Biochemist: The target is the exodeoxyribonuclease 7 small subunit from Sphingobacterium: MENKYTYKDAFEELQEIVSAIETGDIPVDELTVKITRASSLLEICKAKLTDSEAEVEKLLQKLEKENPSDPAADTEA

The starting nanobody, numbered sequentially like the target, is: QVQLQESGGGLVQAGGSLRLSCAASGTTFSIIIMGWYRQAPGKEREFVATIDNLGLILYADSVKGRFTISRDNAKNTVYLQMNSLKPEDTAVYYCAVTLRGSGLRMYWGQGTQVTVSS

Folding the sequences together gives this model.
């Protein structure tokens, strides 16, 4: 279903919708469908970013275990 | 270029039912959105229903509960089951699709006439 939709795919399509709105290229009768589609694409983008944030957090925790920082190092000048 | 073939229109008594079909062919791109719009004489074209590749279904308020949209991805076909038809549903019904990678352009069918008599 939407497992084929990458962040890049969703973001590019979202940008296309926004561009069409800004230039007035979307007929009024298509506008509701396109806006609703844009909302769905935004949710995909948010979900993919949340997944990426979770992966980055796992990596940071792994790095902390392998090379734990002294808290005093964060206060150096 | 995508080609859309609509069928299922006709004349029906108020309270009756019709099922519209629209088959899409002639494209290698995935079909993102499939749907139906309608235009009555002297009025602007209006949204009826869409179904997209994410599972989102939308209906106009005027048809909610009476019309059901579905799609068969193996056949690239969208259906509109129209129940409890009213004279105000009389219009030319247009199939519409959006293809992946087409800049969100809608492609339109030729339309099929639906006439609901009292």
């Amino acid at each position: 279903m939407e497992n084929k939709y990458t962040y890049k795919d969703a973001f590019e399509e979202l940008q296309e919708i926004v561009s069409a709105i800004e230039t007035g290229d979307i007929p009024v009768d298509e506008l509701t469908v396109k806006i609703t589609r844009a909302s769905s694409l935004l949710e995909i983008c948010k979900a993919k970013l949340t997944d990426s944030e979770a992966e980055v957090e796992k990596l940071l925790q792994k790095l902390e275990k392998e090379n734990p920082s002294d808290p005093a190092a964060d206060t150096e000048a | 270029q995508v080609q859309l073939q609509e069928s299922g229109g006709g004349l029906v008594q108020a309270g009756g039912s019709l099922r519209l079909s629209c088959a899409a062919s002639g494209t290698t791109f995935s079909i993102i959105i499939m749907g139906w719009y309608r235009q009555a004489p002297g009025k602007e074209r209006e949204f009826v229903a869409t179904i997209d590749n994410l599972g989102l279904i939308l209906y106009a308020d005027s048809v909610k509960g009476r019309f059901t949209i579905s799609r068969d991805n193996a056949k690239n076909t969208v259906y509109l089951q129209m129940n409890s038809l009213k004279p105000e549903d009389t219009a030319v019904y247009y199939c519409a699709v959006t293809l992946r990678g087409s800049g969100l352009r809608m492609y339109w069918g030729q339309g099929t006439q639906v006439t609901v008599s009292s």

Structural biologist: Every structure and outcome here is computed, inferred from a predicted interface rather than measured.

Biochemist: What does the first trial, with T50S, D52S, L54I and G55L in the binder's CDR2, do?

Structural biologist: The predicted effect is negative. Neither the starting design nor this variant has a reliable placement on the target, so contacts cannot explain why.

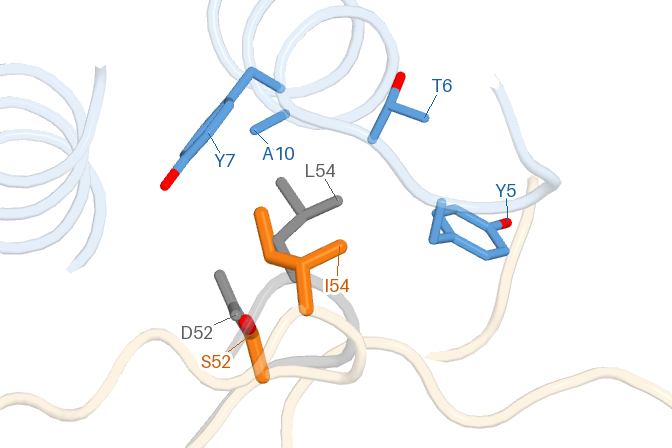
L54I and D52S near target Y5, T6, Y7 and A10, with old side chains overlaid in gray, new ones orange and target residues blue. The close-ups each come from a single predicted structure, whose polar contacts are dashed; the discussion ignores those that don't recur across predictions.

Biochemist: What about I32W in CDR1, L56Y in CDR2, and R100Y and L104I in CDR3?

Structural biologist: The modelled interface deteriorates. Three aromatic side chains arrive, but the placement stays uncertain and no substitution can be singled out.

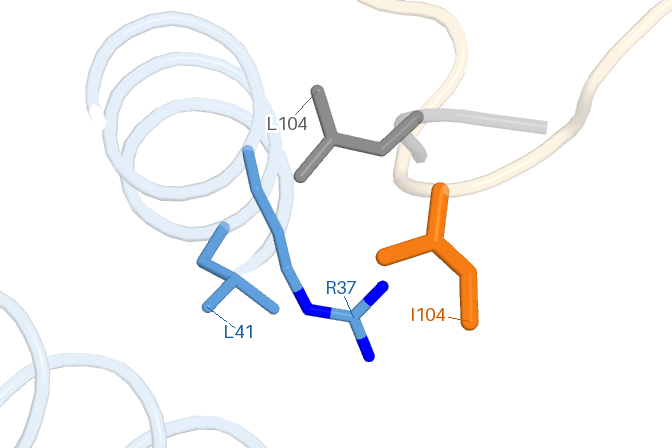
L104I near target R37 and L41, with the old binder overlaid.

Biochemist: And G55D alone?

Structural biologist: The prediction is essentially unchanged. The new CDR2 aspartate finds no consistent partner on the target, and we keep the starting design as the baseline.

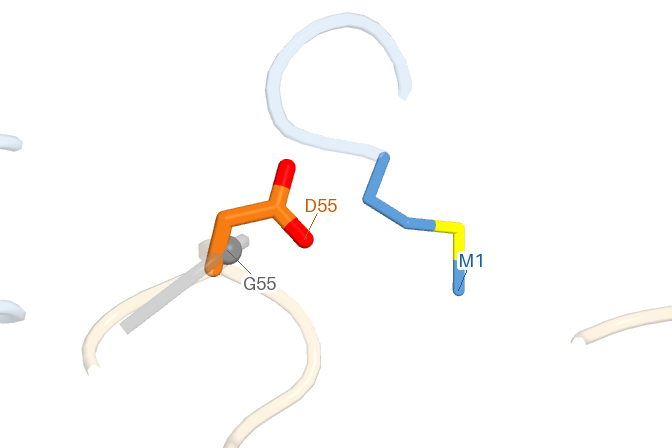
G55D near target M1.

Biochemist: How do I32R, D52K, G55Y and L104I fare together?

Structural biologist: They give a predicted loss. Extra positive charge might seem suited to an acidic target, but this combination still has no dependable pose to interpret.

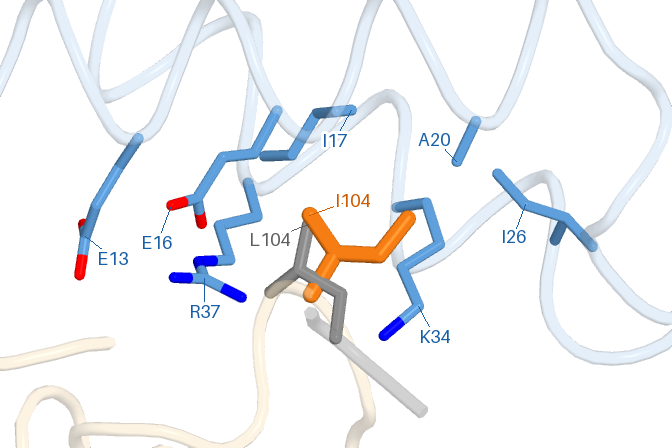
L104I near target E13, E16, I17, A20, K34 and R37.

Biochemist: What if L54I is made by itself?

Structural biologist: The predicted effect is neutral. Moving the branch of this hydrophobic side chain leaves the docking unresolved.

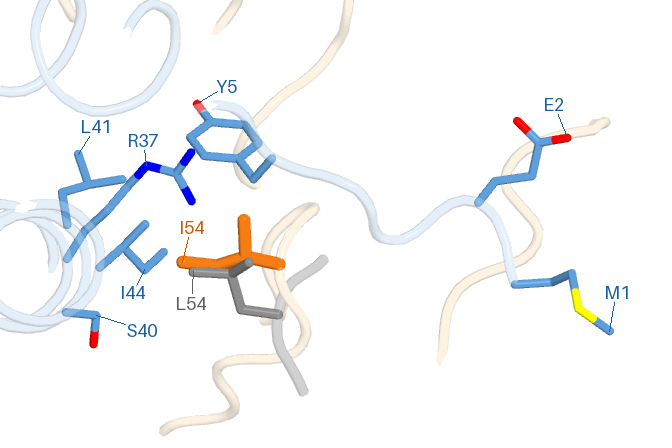
L54I near target Y5, R37, S40, L41 and I44.

Biochemist: What follows from F29S in CDR1 with G101L, G103R and L104G in CDR3?

Structural biologist: A large predicted gain, and this becomes the baseline. A well-defined pose now appears. Binder L101 lies against target E12, E13 and E16, whose side chains offer carbon stems beneath their charged tips. Binder R103 forms a salt bridge with target D25, hydrogen bonds to S19 and T23, and rests on E16 and A20, while its backbone also bonds to E16. The backbone of binder G104 bonds to target K34, and binder S29 makes no lasting contact.

Arginine's reach and charge plausibly suit this acidic, polar patch, and glycine may let the loop approach closely. With four simultaneous substitutions, though, none can take the credit.

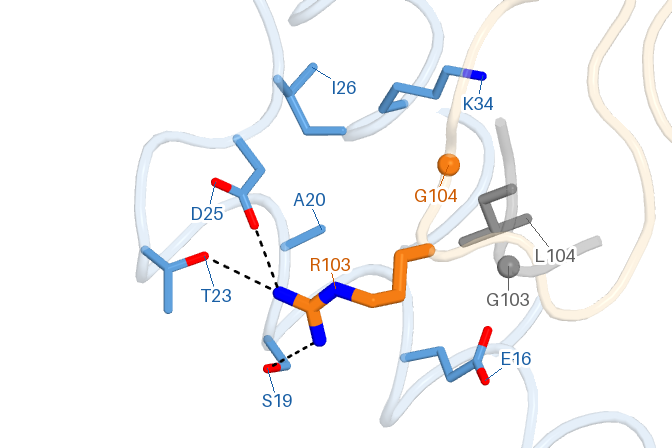
G103R and L104G with target E16, S19, A20, T23, D25 and K34.

Biochemist: From that baseline, what do L56I, L101N, R103P and G104F do?

Structural biologist: The modelled interface deteriorates. Binder N101 loses the leucine's hold on the glutamates, and I56 only grazes target S40, where leucine rested on T36. Binder P103 finds target E13, E16, I17 and K34, and F104 meets A20, but the arginine's salt bridge and side-chain hydrogen bonds are gone. The new contacts apparently do not compensate.

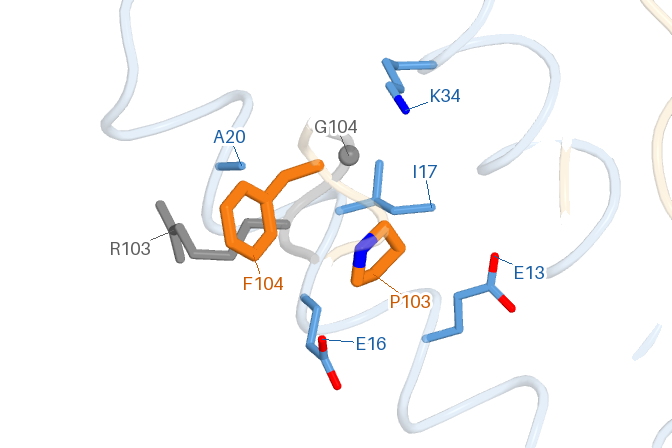
R103P and G104F near target E13, E16, I17, A20 and K34, with the old binder overlaid.

Biochemist: And I33V in CDR1 with L54Q, L56Y and L58M in CDR2?

Structural biologist: The predicted effect is strongly negative, and the pose becomes unreliable. In the baseline, binder I33 sits against target V33 and R37, binder L54 against target Y5, R37 and I44, and both other leucines against target T36. Changing the size and polarity of so much of this hydrophobic surface probably spoils its fit.

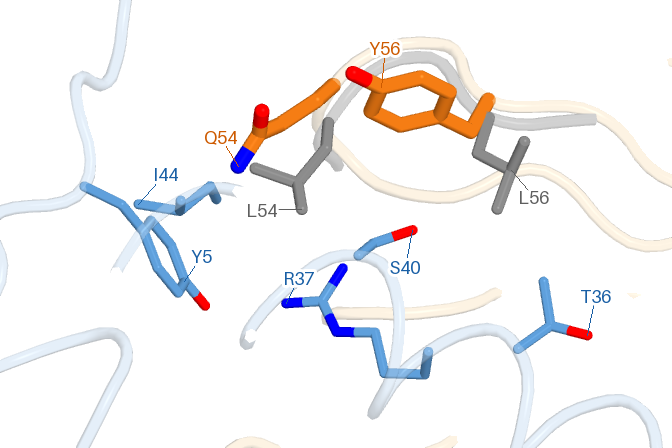
L54Q and L56Y overlaid on the earlier pose, near target Y5, T36, R37, S40 and I44.

Biochemist: What happens with M106A in CDR3?

Structural biologist: The modelled interface improves, and we carry the alanine forward. Methionine leaned on target E30, whereas alanine only brushes E30 and K34. Elsewhere, binder I33 now reaches target K34 and framework Y37 settles against target D29 and E30, although binder T98 loses its hydrogen bond to K34. I infer that removing bulk lets the neighbours sit closer.

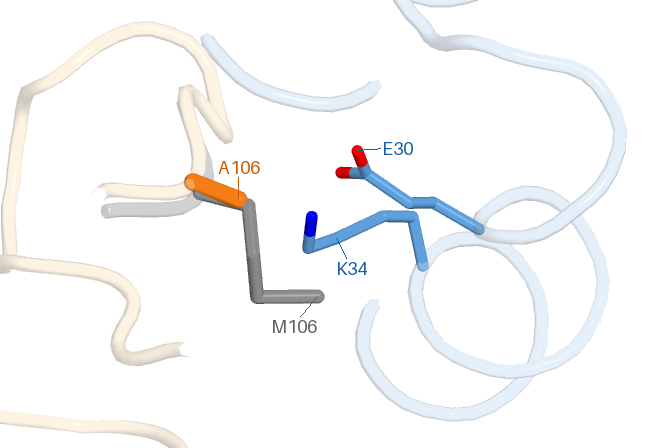
M106A with target E30 and K34.

Biochemist: How does I32L compare?

Structural biologist: It brings a large predicted loss. The binder's isoleucine nestles against target E13 and R37, but leucine contacts target Y5 instead. Binder I33 and T98 stop packing against target K34, though T98 regains its hydrogen bond, and binder R100 loses its bond to the target's D9 backbone. The two side chains are isomers, so shape seems to matter here beyond hydrophobicity.

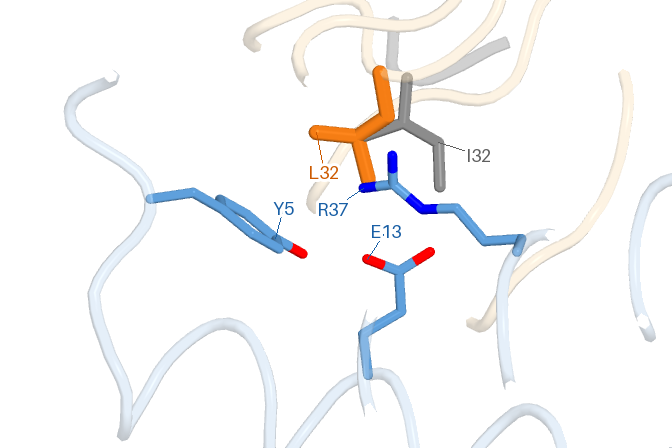
I32L with target Y5, E13 and R37.

Biochemist: What about I32T, L58I, L101G and R103G?

Structural biologist: Together their predicted effect is negative. Binder T32 only skims the isoleucine's partners, and I58 keeps target T36 but loses V33. The glycines give up the leucine's packing on the glutamates and the arginine's bonds to target S19, T23 and D25. Thinner contact across all three loops is the likely cause.

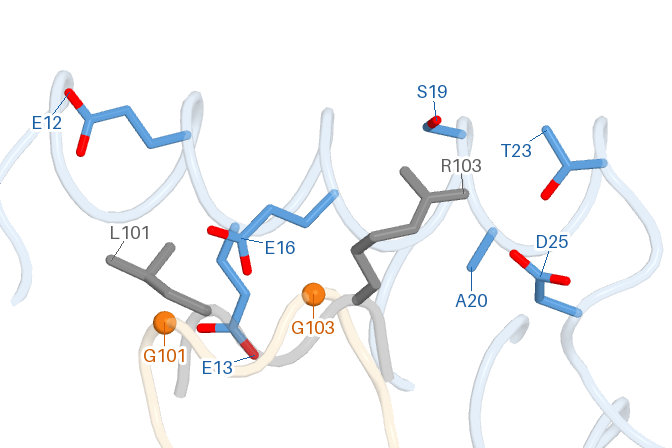
R103G and L101G with target E12, E13, E16, S19, A20, T23 and D25.

Biochemist: And L56T with S102H?

Structural biologist: That pair yields a predicted gain and becomes the baseline. Binder T56 just grazes target T36 and S40, where leucine pressed on T36. Binder H102 keeps the serine's backbone hydrogen bond to target E16. These contacts don't explain the gain or show which substitution supplies it.

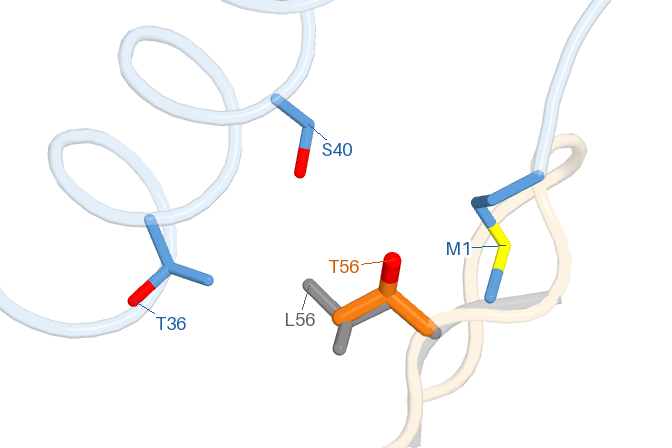
L56T with target M1, T36 and S40.

Biochemist: What does G104D do?

Structural biologist: The modelled interface deteriorates sharply. One might expect aspartate to pair with target K34, but it finds no stable partner, and the glycine's backbone bond to that lysine disappears. Binder I33 and T98 also lose packing, despite new contacts from binder T56 and R103. The loop may need glycine's small size or flexibility, and nearby target glutamates may repel an acid.

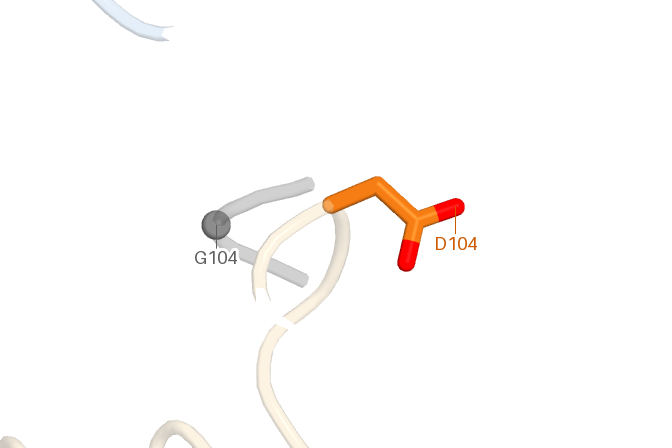
G104D, with the old binder overlaid and no target residue close enough to draw.

Biochemist: And D52Q, in CDR2?

Structural biologist: The predicted loss is large. Binder D52 forms a salt bridge with target R37, and with the longer, neutral glutamine no trustworthy pose remains. Since this is a lone substitution, it suggests that the charge pair anchors the loop.

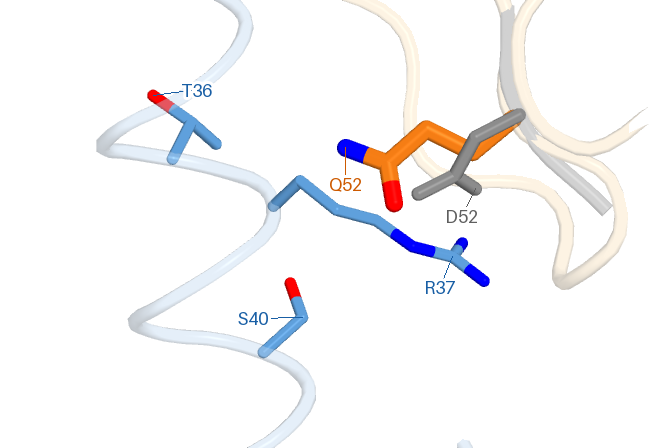
D52Q overlaid on the earlier pose, near target T36, R37 and S40.

Biochemist: What comes of I33S, D52T, T56S and R100D?

Structural biologist: A strongly negative predicted effect, with no settled placement. Binder R100 makes salt bridges with target D9, E12 and E13, so an aspartate there would face like charges. The variant also removes the acid that pairs with target R37 and the isoleucine against target V33, K34 and R37. Any of these could contribute.

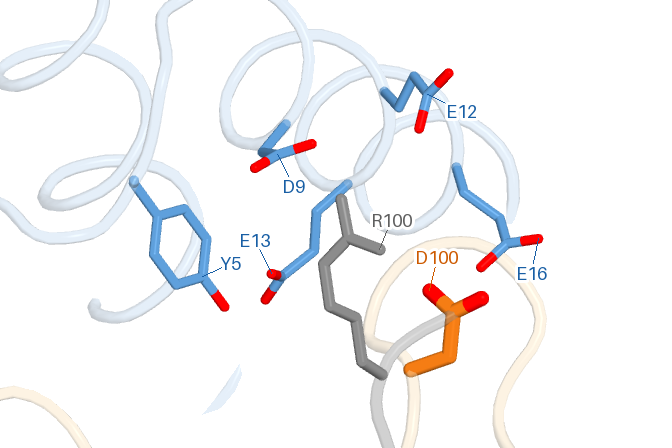
R100D overlaid on the earlier pose, near target Y5, D9, E12, E13 and E16.

Biochemist: How about I33Y, T50F, N53Y and L101F?

Structural biologist: The modelled interface deteriorates greatly, and the docking becomes uncertain. All four positions already meet the target: binder I33 and T50 at target V33, binder N53 through a hydrogen bond to target R37, and binder L101 at the glutamates. Aromatic rings probably crowd these sites, though their separate effects are unknown.

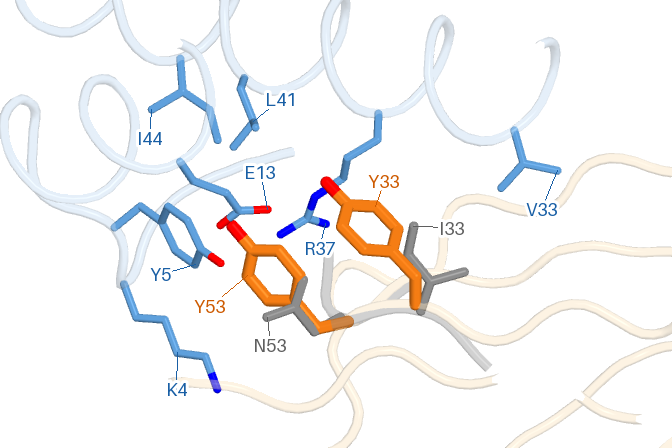
I33Y and N53Y overlaid on the earlier pose, near target Y5, E13, V33, R37, L41 and I44.

Biochemist: And L101G with A106F?

Structural biologist: They produce a large predicted loss. Binder G101 abandons the glutamates. Binder F106 lies on target E30, while binder Y37 trades its packing there for a hydrogen bond to the target's D29 backbone, and binder I33 and T98 lose target K34. That echoes the suspected crowding by methionine, but the missing leucine may matter too.

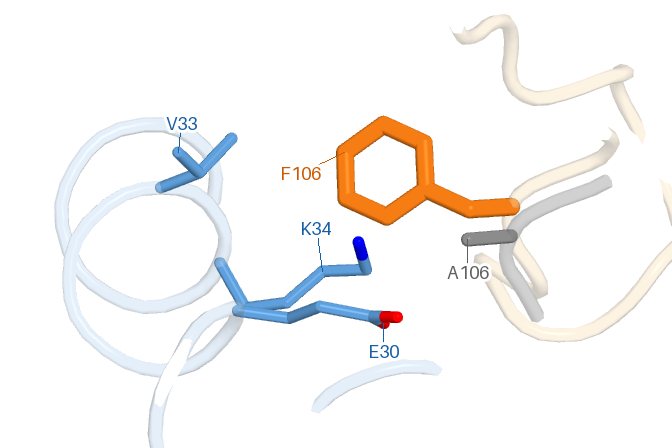
A106F with target E30, V33 and K34.

Biochemist: Which design comes out best overall?

Structural biologist: The one carrying F29S, L56T, G101L, S102H, G103R, L104G and M106A. Its modelled interface is far better than the start's and is predicted with confidence: QVQLQESGGGLVQAGGSLRLSCAASGTTSSIIIMGWYRQAPGKEREFVATIDNLGTILYADSVKGRFTISRDNAKNTVYLQMNSLKPEDTAVYYCAVTLRLHRGRAYWGQGTQVTVSS

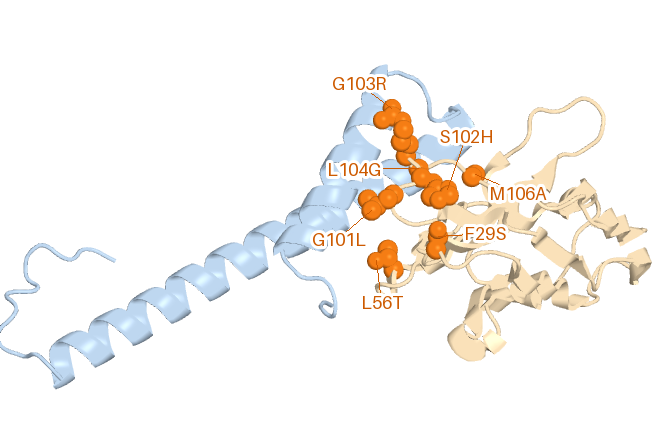
The final complex, with the target pale blue, the binder pale orange and side chains that differ from the start as orange spheres.

Biochemist: So what does this target want from a binder?

Structural biologist: The predictions favor charges matched patch by patch. Binder R100 faces target D9, E12 and E13, binder R103 reaches target D25, and framework R45 pairs with target D29 and E30. Target R37 calls for the opposite charge, supplied by binder D52, with a hydrogen bond from N53.

Around these, the predictions favor fitted aliphatic side chains on the binder: isoleucine at 32 and 33, and leucine at 54, 58 and 101. Framework Y37, F47 and W108 add packing around target D29, E30 and V33. Near target K34 and E30, small residues fare best, with glycine at binder position 104 and alanine at 106.

They argue against neutralizing binder D52, putting an acid at 104, or even swapping I32 for leucine. Less certainly, since these changes come in groups, they disfavor stripping the CDR3 arginines or L101 and crowding the contact surface with aromatic rings.